# Reading a nanobody interface on a UvrD-like helicase domain, swap by swap

The residue to notice first on this target is a tryptophan. It sits on a helix, exposed enough for a binder to lay side chains against it, with a greasy strand-and-loop patch on one side and a charged helix on the other. The target is the UvrD-like helicase C-terminal domain-containing protein from Collinsella; helicases of this family are motor proteins that unwind DNA. The binder is a nanobody, a single antibody domain that makes contact through three loops, CDR1 to CDR3. Every structure here is modelled, and the binding effects, however plausible, are only predictions, not measurements.

Target: MVYPEFSPTASLRAASNETHNGVWAIPESLAQRYCEFLDPVILRRSVATQTANASSICNFGKAKGRTYDHVLIYPVADMASWLQDASTDLKPQTRSKLYVAITRARFSAGFVVADNKINELPDTLSVWKP

Starting nanobody: EVQLVESGGGLVQAGDSLRLSCTASGRTSRIRDIAWFRQAPGKEREFVSVISRVFETTDYADSVRGRFSISADSAKNTVYLQMNSLKPEDTAVYYCAVAVKLRLRLAIRPEEYDHWGQGTQVTVSS

Here is the predicted structure of the unmutated complex.
Amino acid sequence: MVYPEFSPTASLRAASNETHNGVWAIPESLAQRYCEFLDPVILRRSVATQTANASSICNFGKAKGRTYDHVLIYPVADMASWLQDASTDLKPQTRSKLYVAITRARFSAGFVVADNKINELPDTLSVWKP
Amino acid sequence: EVQLVESGGGLVQAGDSLRLSCTASGRTSRIRDIAWFRQAPGKEREFVSVISRVFETTDYADSVRGRFSISADSAKNTVYLQMNSLKPEDTAVYYCAVAVKLRLRLAIRPEEYDHWGQGTQVTVSS
Repeated sequence: MVYPEFSPTASLRAASNETHNGVWAIPESLAQRYCEFLDPVILRRSVATQTANASSICNFGKAKGRTYDHVLIYPVADMASWLQDASTDLKPQTRSKLYVAITRARFSAGFVVADNKINELPDTLSVWKP
Repeated sequence: EVQLVESGGGLVQAGDSLRLSCTASGRTSRIRDIAWFRQAPGKEREFVSVISRVFETTDYADSVRGRFSISADSAKNTVYLQMNSLKPEDTAVYYCAVAVKLRLRLAIRPEEYDHWGQGTQVTVSS
């Protein structure tokens, strides 16, 4: 490890940033392993959302204007439906949160998906495997 | 699969307008982004315009910004490219393309597009 907790230098994950890119579905049962892999910033609706452990956990609204190497999104119900079917009409508030969440990522954005819904995802969304 | 058919090309004079249409069929619920590209003789295929369901936004190549306008009619699964103030430099085969993968940013590179139409010729005489 190059840095103590106050170092301003580049992320230690630079190499994995070059090899893990784009948008991914992350099975809920693998969310903690995913966080151990990348240490993404977790984005969620509120503190009531049960999430995996990560160095940084943030509500959707608080992430506005910031950029992170990797984010892990715990979707709200409308976002989850939209992941299954792109033609799903999203409320403007939900679409705004989705836009903010995805665009916070520099390299990858993961969406947590219930294990029993993974096989129902369109084949156009990559599923992460350890 | 998604299938795409372009129409509306033709021969016009500089300063004229044309409207291109791209109609999608098949598994259209999978479409994330729809774009127009063009290829002039002897040149590489270049980005023209994109409309995204994901971001509900549009974008344009600098060479057409202010002259071209992209829009969609969801009821008809059709995307339009309104081309105003046409120049001889706009002469090309225009291709419609569809991206079905969710991406972090608007897709503007040809390799990001999964399905392509056959193209429609636009010729602008001086």

Residues are numbered straight along each chain, not by an antibody scheme.

## The face and the loops that meet it

The tryptophan is target Trp82. In the starting model, binder Arg32 (CDR1), Val54 (CDR2) and Leu102 (CDR3) all packed against it. Next door in CDR1, binder Arg30 formed a salt bridge with target Asp123. In CDR2, binder Phe55 lay on target Tyr99 and Thr103, while binder Glu56 paired its negative charge with target Arg95.

CDR3 did the rest. The backbone of binder Val100 hydrogen-bonded to target Thr124. Binder Leu104 sat among target Gly22, Val23, Ala105, Phe107, Ser108 and Ala109, and the side chain of binder Arg105 hydrogen-bonded to the backbone of target Ala105.

## The CDR3 tip and Thr124

The S29D/R105G mutant paired a CDR1 swap with one at the far end of the CDR3 contacts. With S29D/R105G installed, the binder was predicted to be far inferior to the starting design, which stayed the working design. Ser29 had only brushed target Asp85, Ala86 and Ser87, while Arg105 held the backbone of target Ala105. The model of the mutant was too uncertain to read new contacts. A likely reason is charge and reach: Asp29 puts a negative charge near target Asp85, and Gly105 has no side chain to replace arginine's hydrogen bond. The two swaps came together, so the blame can't be divided.

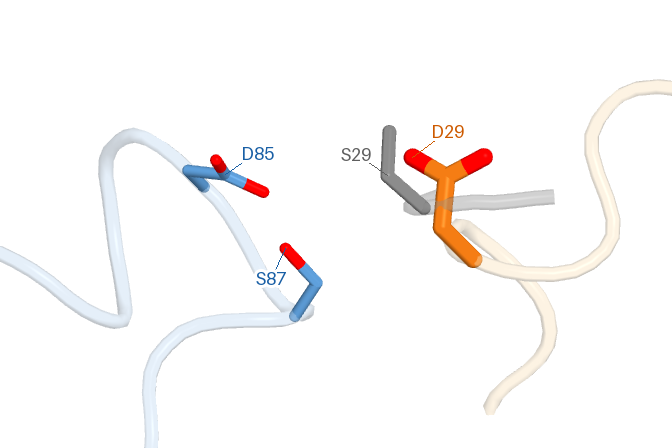
Close-up of S29D near target Asp85 and Ser87, with the old side chain in gray, the new one in orange and the target's residues in blue. Here and below, any dashes link polar atoms that lie close in one sampled model; only those that persist from model to model count as bonds in the text.

The next mutant, V100L/K101R/R103Y, changed a run of CDR3. When V100L/K101R/R103Y went into the binder, predicted affinity for the target rose. Leu100 kept valine's backbone hydrogen bond to target Thr124 and its packing there. Lys101 had hardly met Thr124, but Arg101 packed on it and hydrogen-bonded to its backbone through the side chain. Tyr103 made only the same slight contact with target Val23 and Ile102 as the arginine before it. Some packing by Leu102 and Leu104 was lost. Arg101's new hold is a plausible source of the gain, but this mutant alone can't separate the swaps. All of them were carried into the working design.

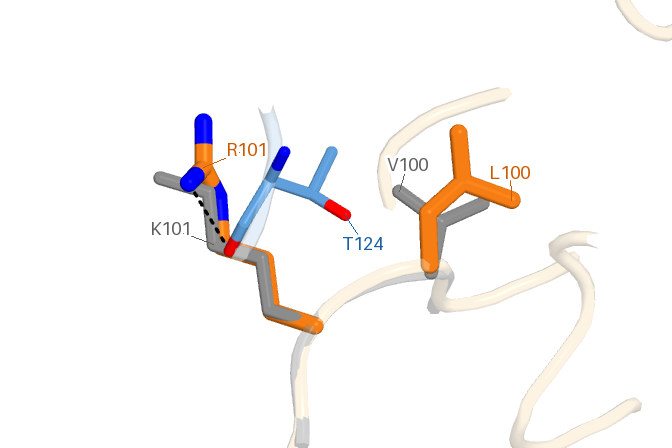
Close-up of V100L and K101R beside target Thr124.

L100V then put valine back at position 100, leaving Arg101 and Tyr103 in place. Binding after L100V was predicted to be far worse than that of the working design, so Leu100 stayed. This is a clean test of one side chain, and the contacts don't explain it: Val100 still made the backbone hydrogen bond to target Thr124 and still packed on it, and binder Arg105 even gained packing on target Tyr3. Leucine's extra length may simply fill the space better.

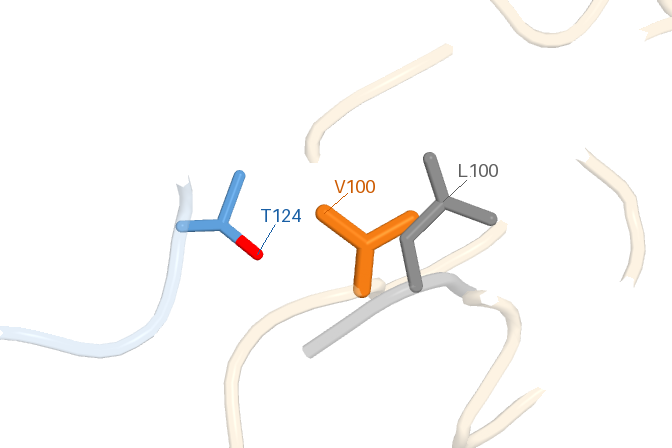
Close-up of L100V at target Thr124.

## CDR1 against Trp82, with its neighbors

R32F/F55I/R101Y touched all three loops. The model output for R32F/F55I/R101Y was strongly impaired binding to the target, and none of it was kept. In the working design, the side chain of Arg32 hydrogen-bonded to the backbone of target Trp82 and Leu83 while packing on Trp82 and Ala86. Phe55 lay on target Tyr99, Ile102 and Thr103, and Arg101 held Thr124. The mutant's own contacts couldn't be trusted. One inference is that Phe32 can't hydrogen-bond through its side chain as Arg32 did, though the other swaps may have cost as much.

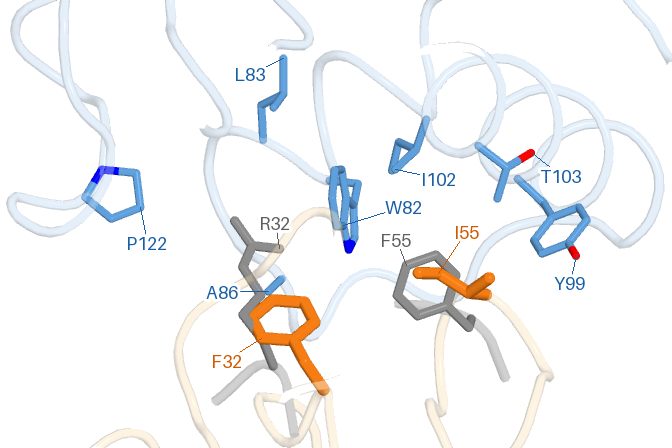
Close-up of R32F and F55I, with target Trp82, Leu83, Ala86, Tyr99, Ile102, Thr103 and Pro122.

R30A/R32Y/L104F came next, with two swaps in CDR1 and one in CDR3. The R30A/R32Y/L104F variant was a drop; it was predicted to bind the target much worse. Arg30 had been in a salt bridge with target Asp123, and alanine has no charge to keep it. Leu104 had nestled against target Gly22, Ala105, Phe107 and Ser108, where phenylalanine is a good deal bulkier. Losing the salt bridge probably hurt, but no reliable pose came out, and the shares of the three swaps remain unknown.

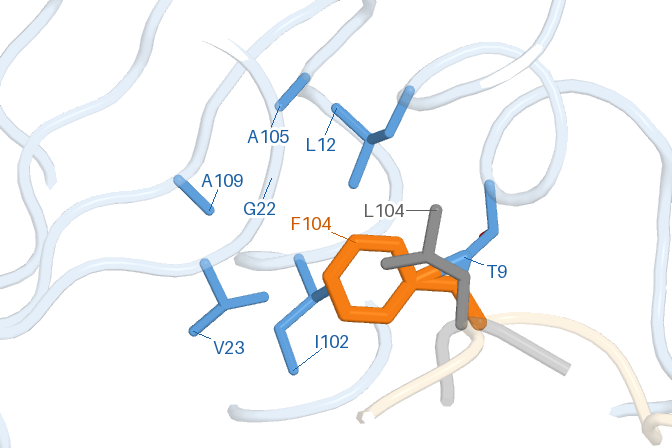
Close-up of L104F among target residues including Val23, Ile102, Ala105 and Ala109.

R32G/L102Y changed two binder residues that both packed on target Trp82. With R32G/L102Y, the binder was predicted to hold the target far less firmly, and the working design went on unchanged. Glycine takes away the whole Arg32 side chain, and with it the hydrogen bonds to the backbone of target Trp82 and Leu83. Leu102 had packed on target Val23 and Trp82; tyrosine adds size and a polar hydroxyl there. The missing arginine is a reasonable suspect, but the model gave no dependable contacts for either new residue.

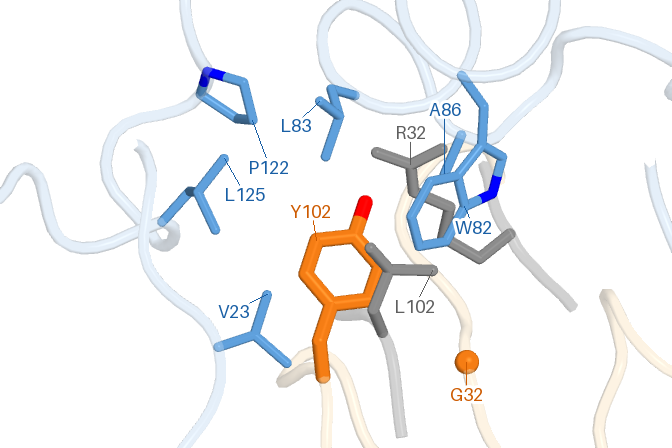
Close-up of R32G and L102Y, with target Val23, Trp82, Leu83, Ala86, Pro122 and Leu125.

S29I/R105D returned to the pair of positions that opened the series. With S29I/R105D installed, the binder was predicted to be far inferior, and both swaps were left out. By now the backbone of Ser29 shared a hydrogen bond with the backbone of target Ala86, and Arg105 still held the backbone of target Ala105 through its side chain. Aspartate is shorter than arginine and carries the opposite charge, so it probably can't take over that role. Whether Ile29 added to the harm can't be told, since the predicted pose was unclear.

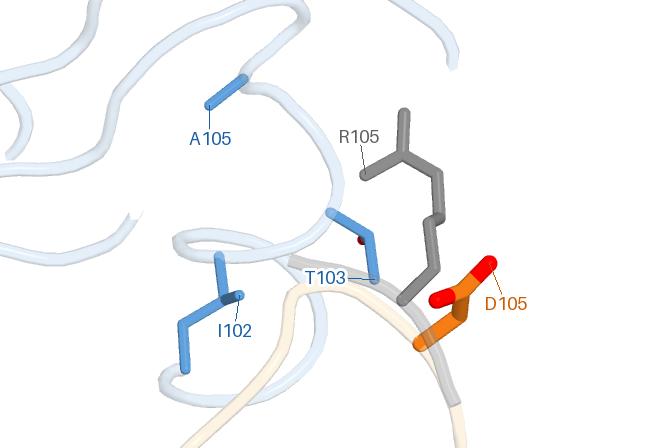
Close-up of R105D near target Ile102, Thr103 and Ala105, with the variant laid onto the earlier design's pose.

R32S/L100V combined a short polar residue in CDR1 with the valine already seen at position 100. When R32S/L100V went into the binder, predicted affinity for the target fell sharply, and Arg32 and Leu100 both stayed. L100V had already been costly alone, so this mutant says little about Ser32 by itself. Serine can hydrogen-bond, but it is probably too short to reach what Arg32 reached on target Trp82 and Leu83. The new contacts were again too uncertain to check.

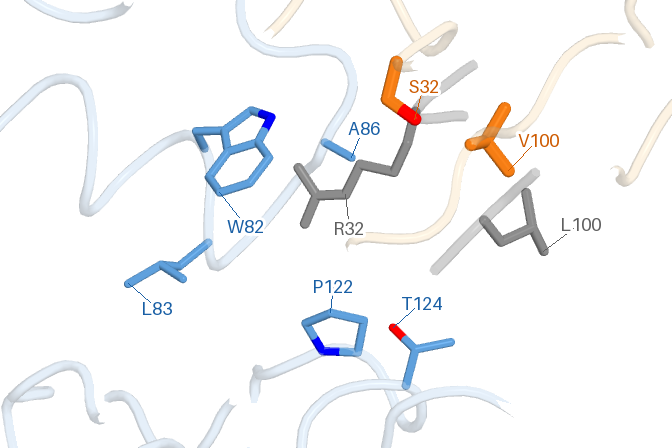
Close-up of R32S and L100V, with target Trp82, Leu83, Ala86, Pro122 and Thr124.

## Asp33 and the greasy CDR3 pocket

D33Y was a single swap at the end of CDR1, at a residue with no steady contact to the target. Binding after D33Y was predicted to be far better than that of the working design, so Tyr33 was carried forward. Tyr33 made no steady target contact either. CDR2 shifted instead: Arg53 gained packing on target Ser87, Val54 on Leu90 and Phe55 on Arg95, while Arg53 lost its backbone hydrogen bond to Arg95, Phe55 left Thr103 and Glu56 no longer packed on Arg95. That mix of gains and losses doesn't account for so large an effect. The benefit may be indirect, within the binder itself.

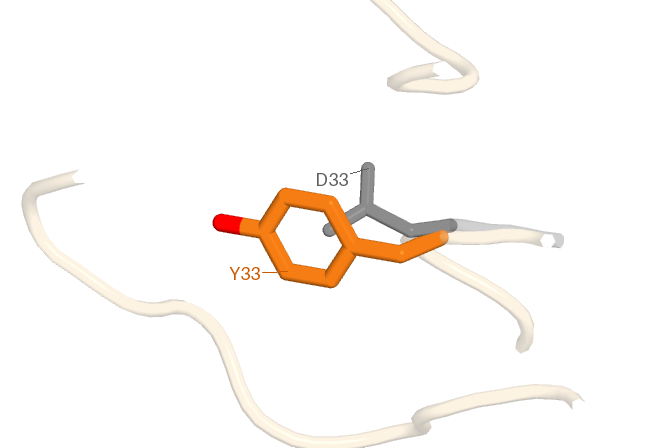
Close-up of D33Y, with no target residue close enough to be drawn.

L100A/L102M/L104Y changed three CDR3 leucines at once. The model output for L100A/L102M/L104Y was strongly impaired binding to the target, and the leucines stayed. Between them they had covered target Thr124, Val23 and Trp82, and the pocket from Gly22 to Ala109. Alanine is much smaller than leucine, and tyrosine brings a hydroxyl into mostly nonpolar surroundings, so a poorer fit is likely. With no clear pose, the damage can't be assigned to one position.

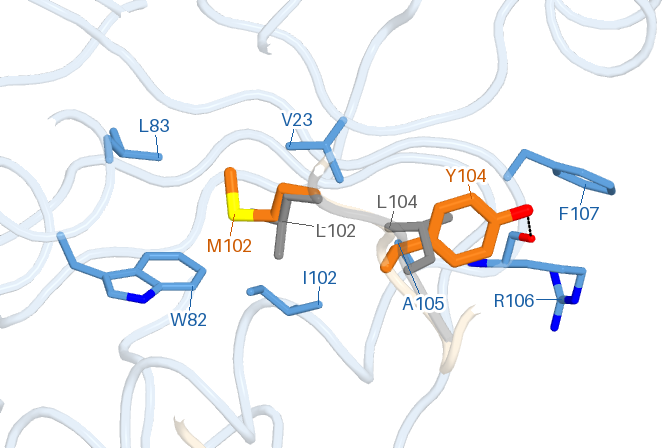
Close-up of L102M and L104Y, with target Val23, Trp82, Leu83, Ile102, Ala105, Arg106 and Phe107.

L104M tested that pocket with a single swap. The L104M variant was another drop, predicted to bind the target much worse. Met104 still packed on target Gly22, Ala105, Phe107, Ser108 and Ala109, and it traded Val23 for Ile102. Nearly the same neighbors, then, with a large predicted loss. Methionine is as greasy as leucine but longer and unbranched, so the likely issue is shape, not polarity.

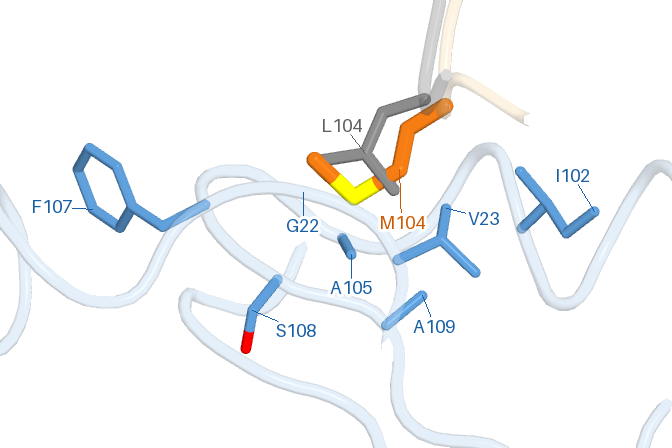
Close-up of L104M, with target Gly22, Val23, Ile102, Ala105, Phe107, Ser108 and Ala109.

R32Y put tyrosine at position 32 on its own. With R32Y, the binder was predicted to hold the target less firmly, a plain loss, and Arg32 remained. Tyr32 packed on target Trp82 and Ala86, but arginine's side-chain hydrogen bond to the backbone of target Leu83 was gone. So was a backbone bond between Ser29 and target Ser87, while Thr57 gained packing on Tyr99. The likeliest reading is that aromatic packing didn't make up for the lost hydrogen bonding.

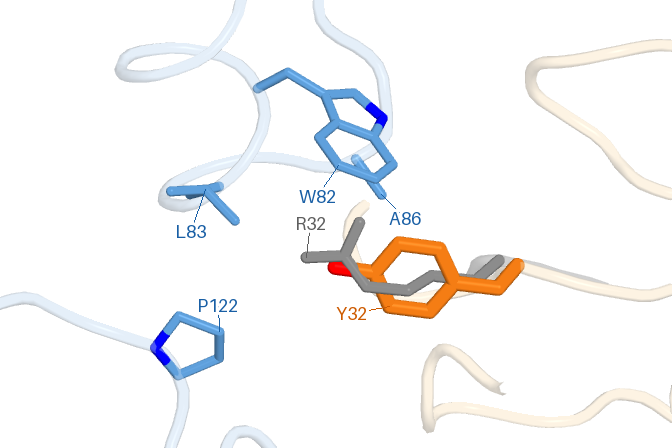
Close-up of R32Y, with target Trp82, Leu83, Ala86 and Pro122.

L102F/L104I stayed with greasy residues at both CDR3 positions. With L102F/L104I installed, the binder was predicted to be far inferior, and both leucines were retained. Phe102 kept target Val23 and Trp82 and added Ile102, but Ile104 lost Val23 and Ala109. In CDR2, Val54 came away from target Leu90 and Phe55 from Ile102. Isoleucine branches in a different place from leucine, which may explain the poorer fill, though Phe102 could share the blame.

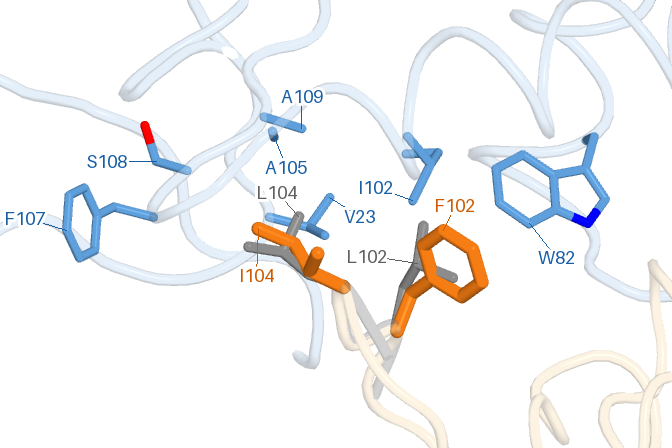
Close-up of L102F and L104I, with target Val23, Trp82, Ile102, Ala105, Phe107, Ser108 and Ala109.

## CDR2 over the helices, and back to Arg32

V54A/E56G trimmed two CDR2 side chains. When V54A/E56G went into the binder, predicted affinity for the target rose, and both swaps joined the working design. Ala54 kept its packing on target Trp82 and its backbone hydrogen bond to Arg95, giving up only Leu90. Glu56 had already lost its steady contact with the target, so Gly56 gave up nothing there. Thr57 gained packing on target Tyr99. Smaller side chains may let the loop settle more closely, but the two swaps weren't separated.

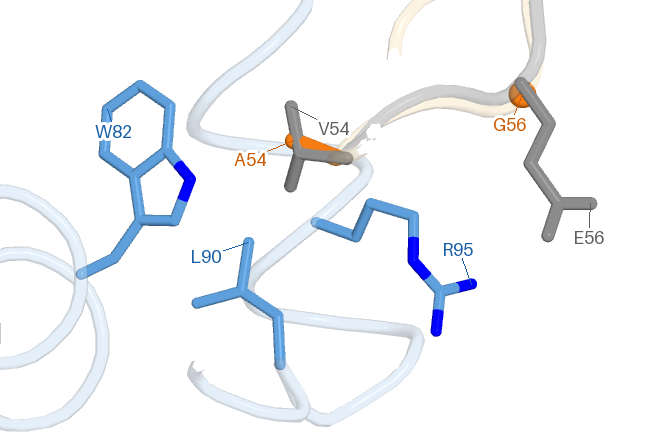
Close-up of V54A and E56G, with target Trp82, Leu90 and Arg95.

S29T/F55W/L104F altered one residue in each loop. Binding after S29T/F55W/L104F was predicted to be far worse than that of the working design, so none was kept. On paper the contacts looked rich. Thr29 kept its backbone bonds to target Ala86 and Ser87. Trp55 kept Phe55's neighbors, added packing on Trp82 and hydrogen-bonded to the backbone of Arg95. Phe104 gained Ile102 and Arg106 while losing Ala109. The contact list doesn't explain the loss; too much bulk at 55, 104 or both is one possibility.

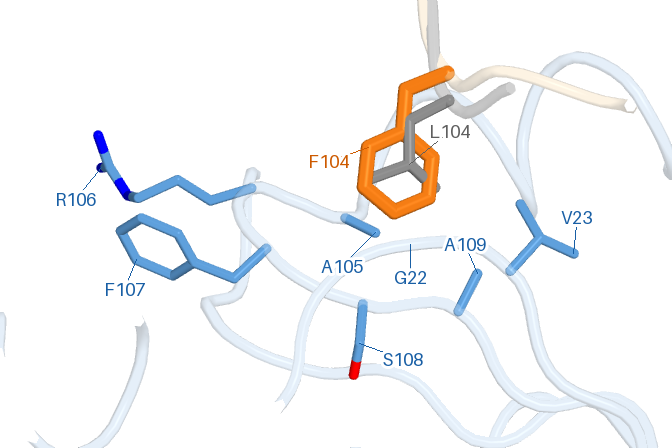
Close-up of L104F, with target Gly22, Val23, Ala105, Arg106, Phe107, Ser108 and Ala109.

R53K/L100F/R105N followed. The model output for R53K/L100F/R105N was impaired binding to the target, a plain loss, and the working design stood. Arg53 had packed on target Ala86 and Ser87, but Lys53 only grazed Ser87. Phe100 lost the backbone hydrogen bond to target Thr124 and most of the packing, and Asn105 made no steady contact at all. Phe55 did gain packing on Trp82. The weakened hold at both ends of CDR3 fits the result, without showing which swap mattered most.

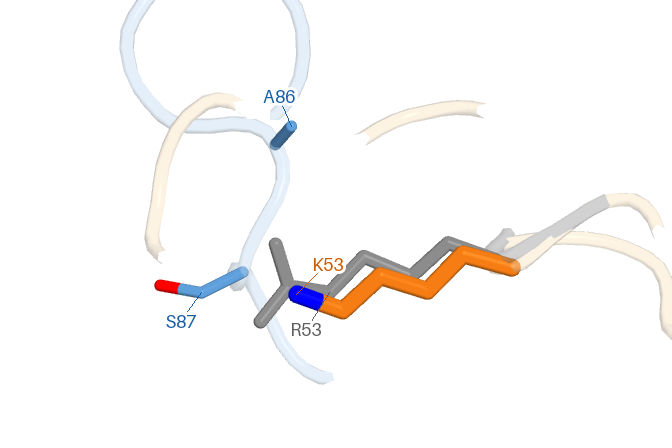
Close-up of R53K beside target Ala86 and Ser87.

F55M/R105D joined a CDR2 swap to the aspartate seen earlier at position 105. The F55M/R105D variant was a drop, predicted to bind the target worse. Met55 stayed on target Leu98 and Tyr99 but lost Arg95 and Ile102. Asp105 had no steady contact, so the hydrogen bond to the backbone of Ala105 disappeared. Methionine lacks phenylalanine's flat aromatic ring, which may matter beside Tyr99, but the loss at 105 is just as good a candidate.

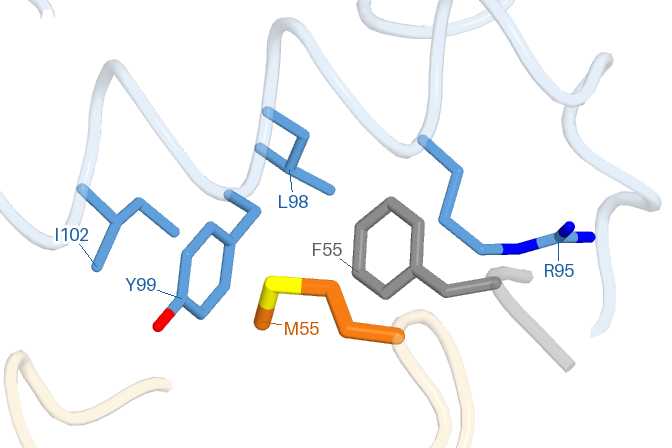
Close-up of F55M, with target Arg95, Leu98, Tyr99 and Ile102.

R32V put a small greasy residue at position 32, alone. With R32V, the binder was predicted to hold the target far less firmly, and Arg32 stayed. Val32 merely skimmed target Ala86, and the side-chain hydrogen bonds to the backbone of Trp82 and Leu83 were lost. Arg53 also lost packing on Ala86, and Leu100 on Thr124. Valine has neither the length nor the polar group to do arginine's job, which is probably the main cost.

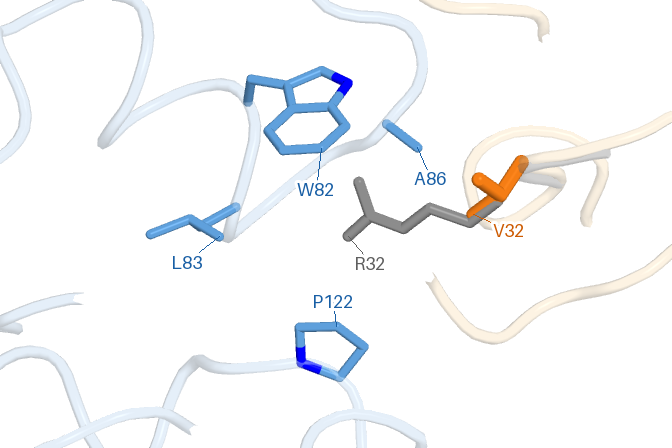
Close-up of R32V, with target Trp82, Leu83, Ala86 and Pro122.

## The finished interface and what this target wants

The best design overall was therefore the start plus D33Y, V54A, E56G, V100L, K101R and R103Y, and it was predicted to bind far better than the start.

Final nanobody: EVQLVESGGGLVQAGDSLRLSCTASGRTSRIRYIAWFRQAPGKEREFVSVISRAFGTTDYADSVRGRFSISADSAKNTVYLQMNSLKPEDTAVYYCAVALRLYLRLAIRPEEYDHWGQGTQVTVSS

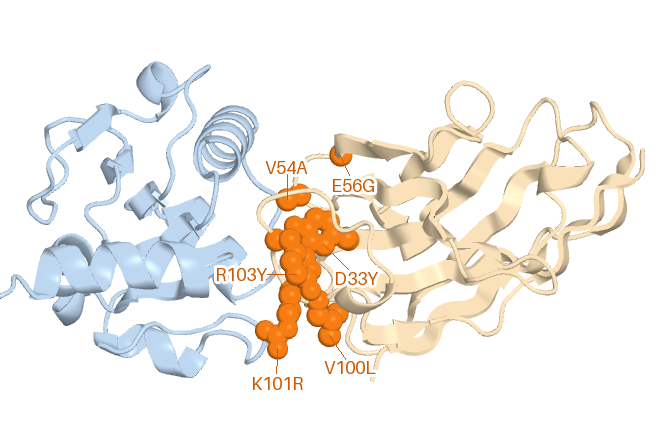
The whole final complex, with the target in pale blue, the binder in pale orange and the side chains that differ from the start as orange spheres.

The predictions favor a long, polar, positively charged arginine at binder position 32, reaching the backbone of target Trp82 and Leu83. Tyrosine and valine each lost ground there on their own, valine more heavily. Position 104 favors leucine in the pocket around target Ala105 and Phe107: methionine failed alone, and isoleucine, phenylalanine and tyrosine failed in company. Position 100 favors leucine over valine, beside Thr124.

Other preferences are softer, because the swaps came in groups. Arginine at 105 looks useful for holding the backbone of target Ala105, since glycine, aspartate and asparagine all appeared in losing mutants. Phenylalanine at 55, leucine at 102 and arginine at 30, facing target Asp123, are also worth keeping on present evidence. Arginine at 101 arrived with a gain, and small residues at 54 and 56 did too.

Tyr33 is the reminder to look beyond the contacts: it had a large predicted benefit without touching the target. What the predictions advise against is shortening Arg32, reshaping Leu104, or trusting a longer contact list to mean tighter binding.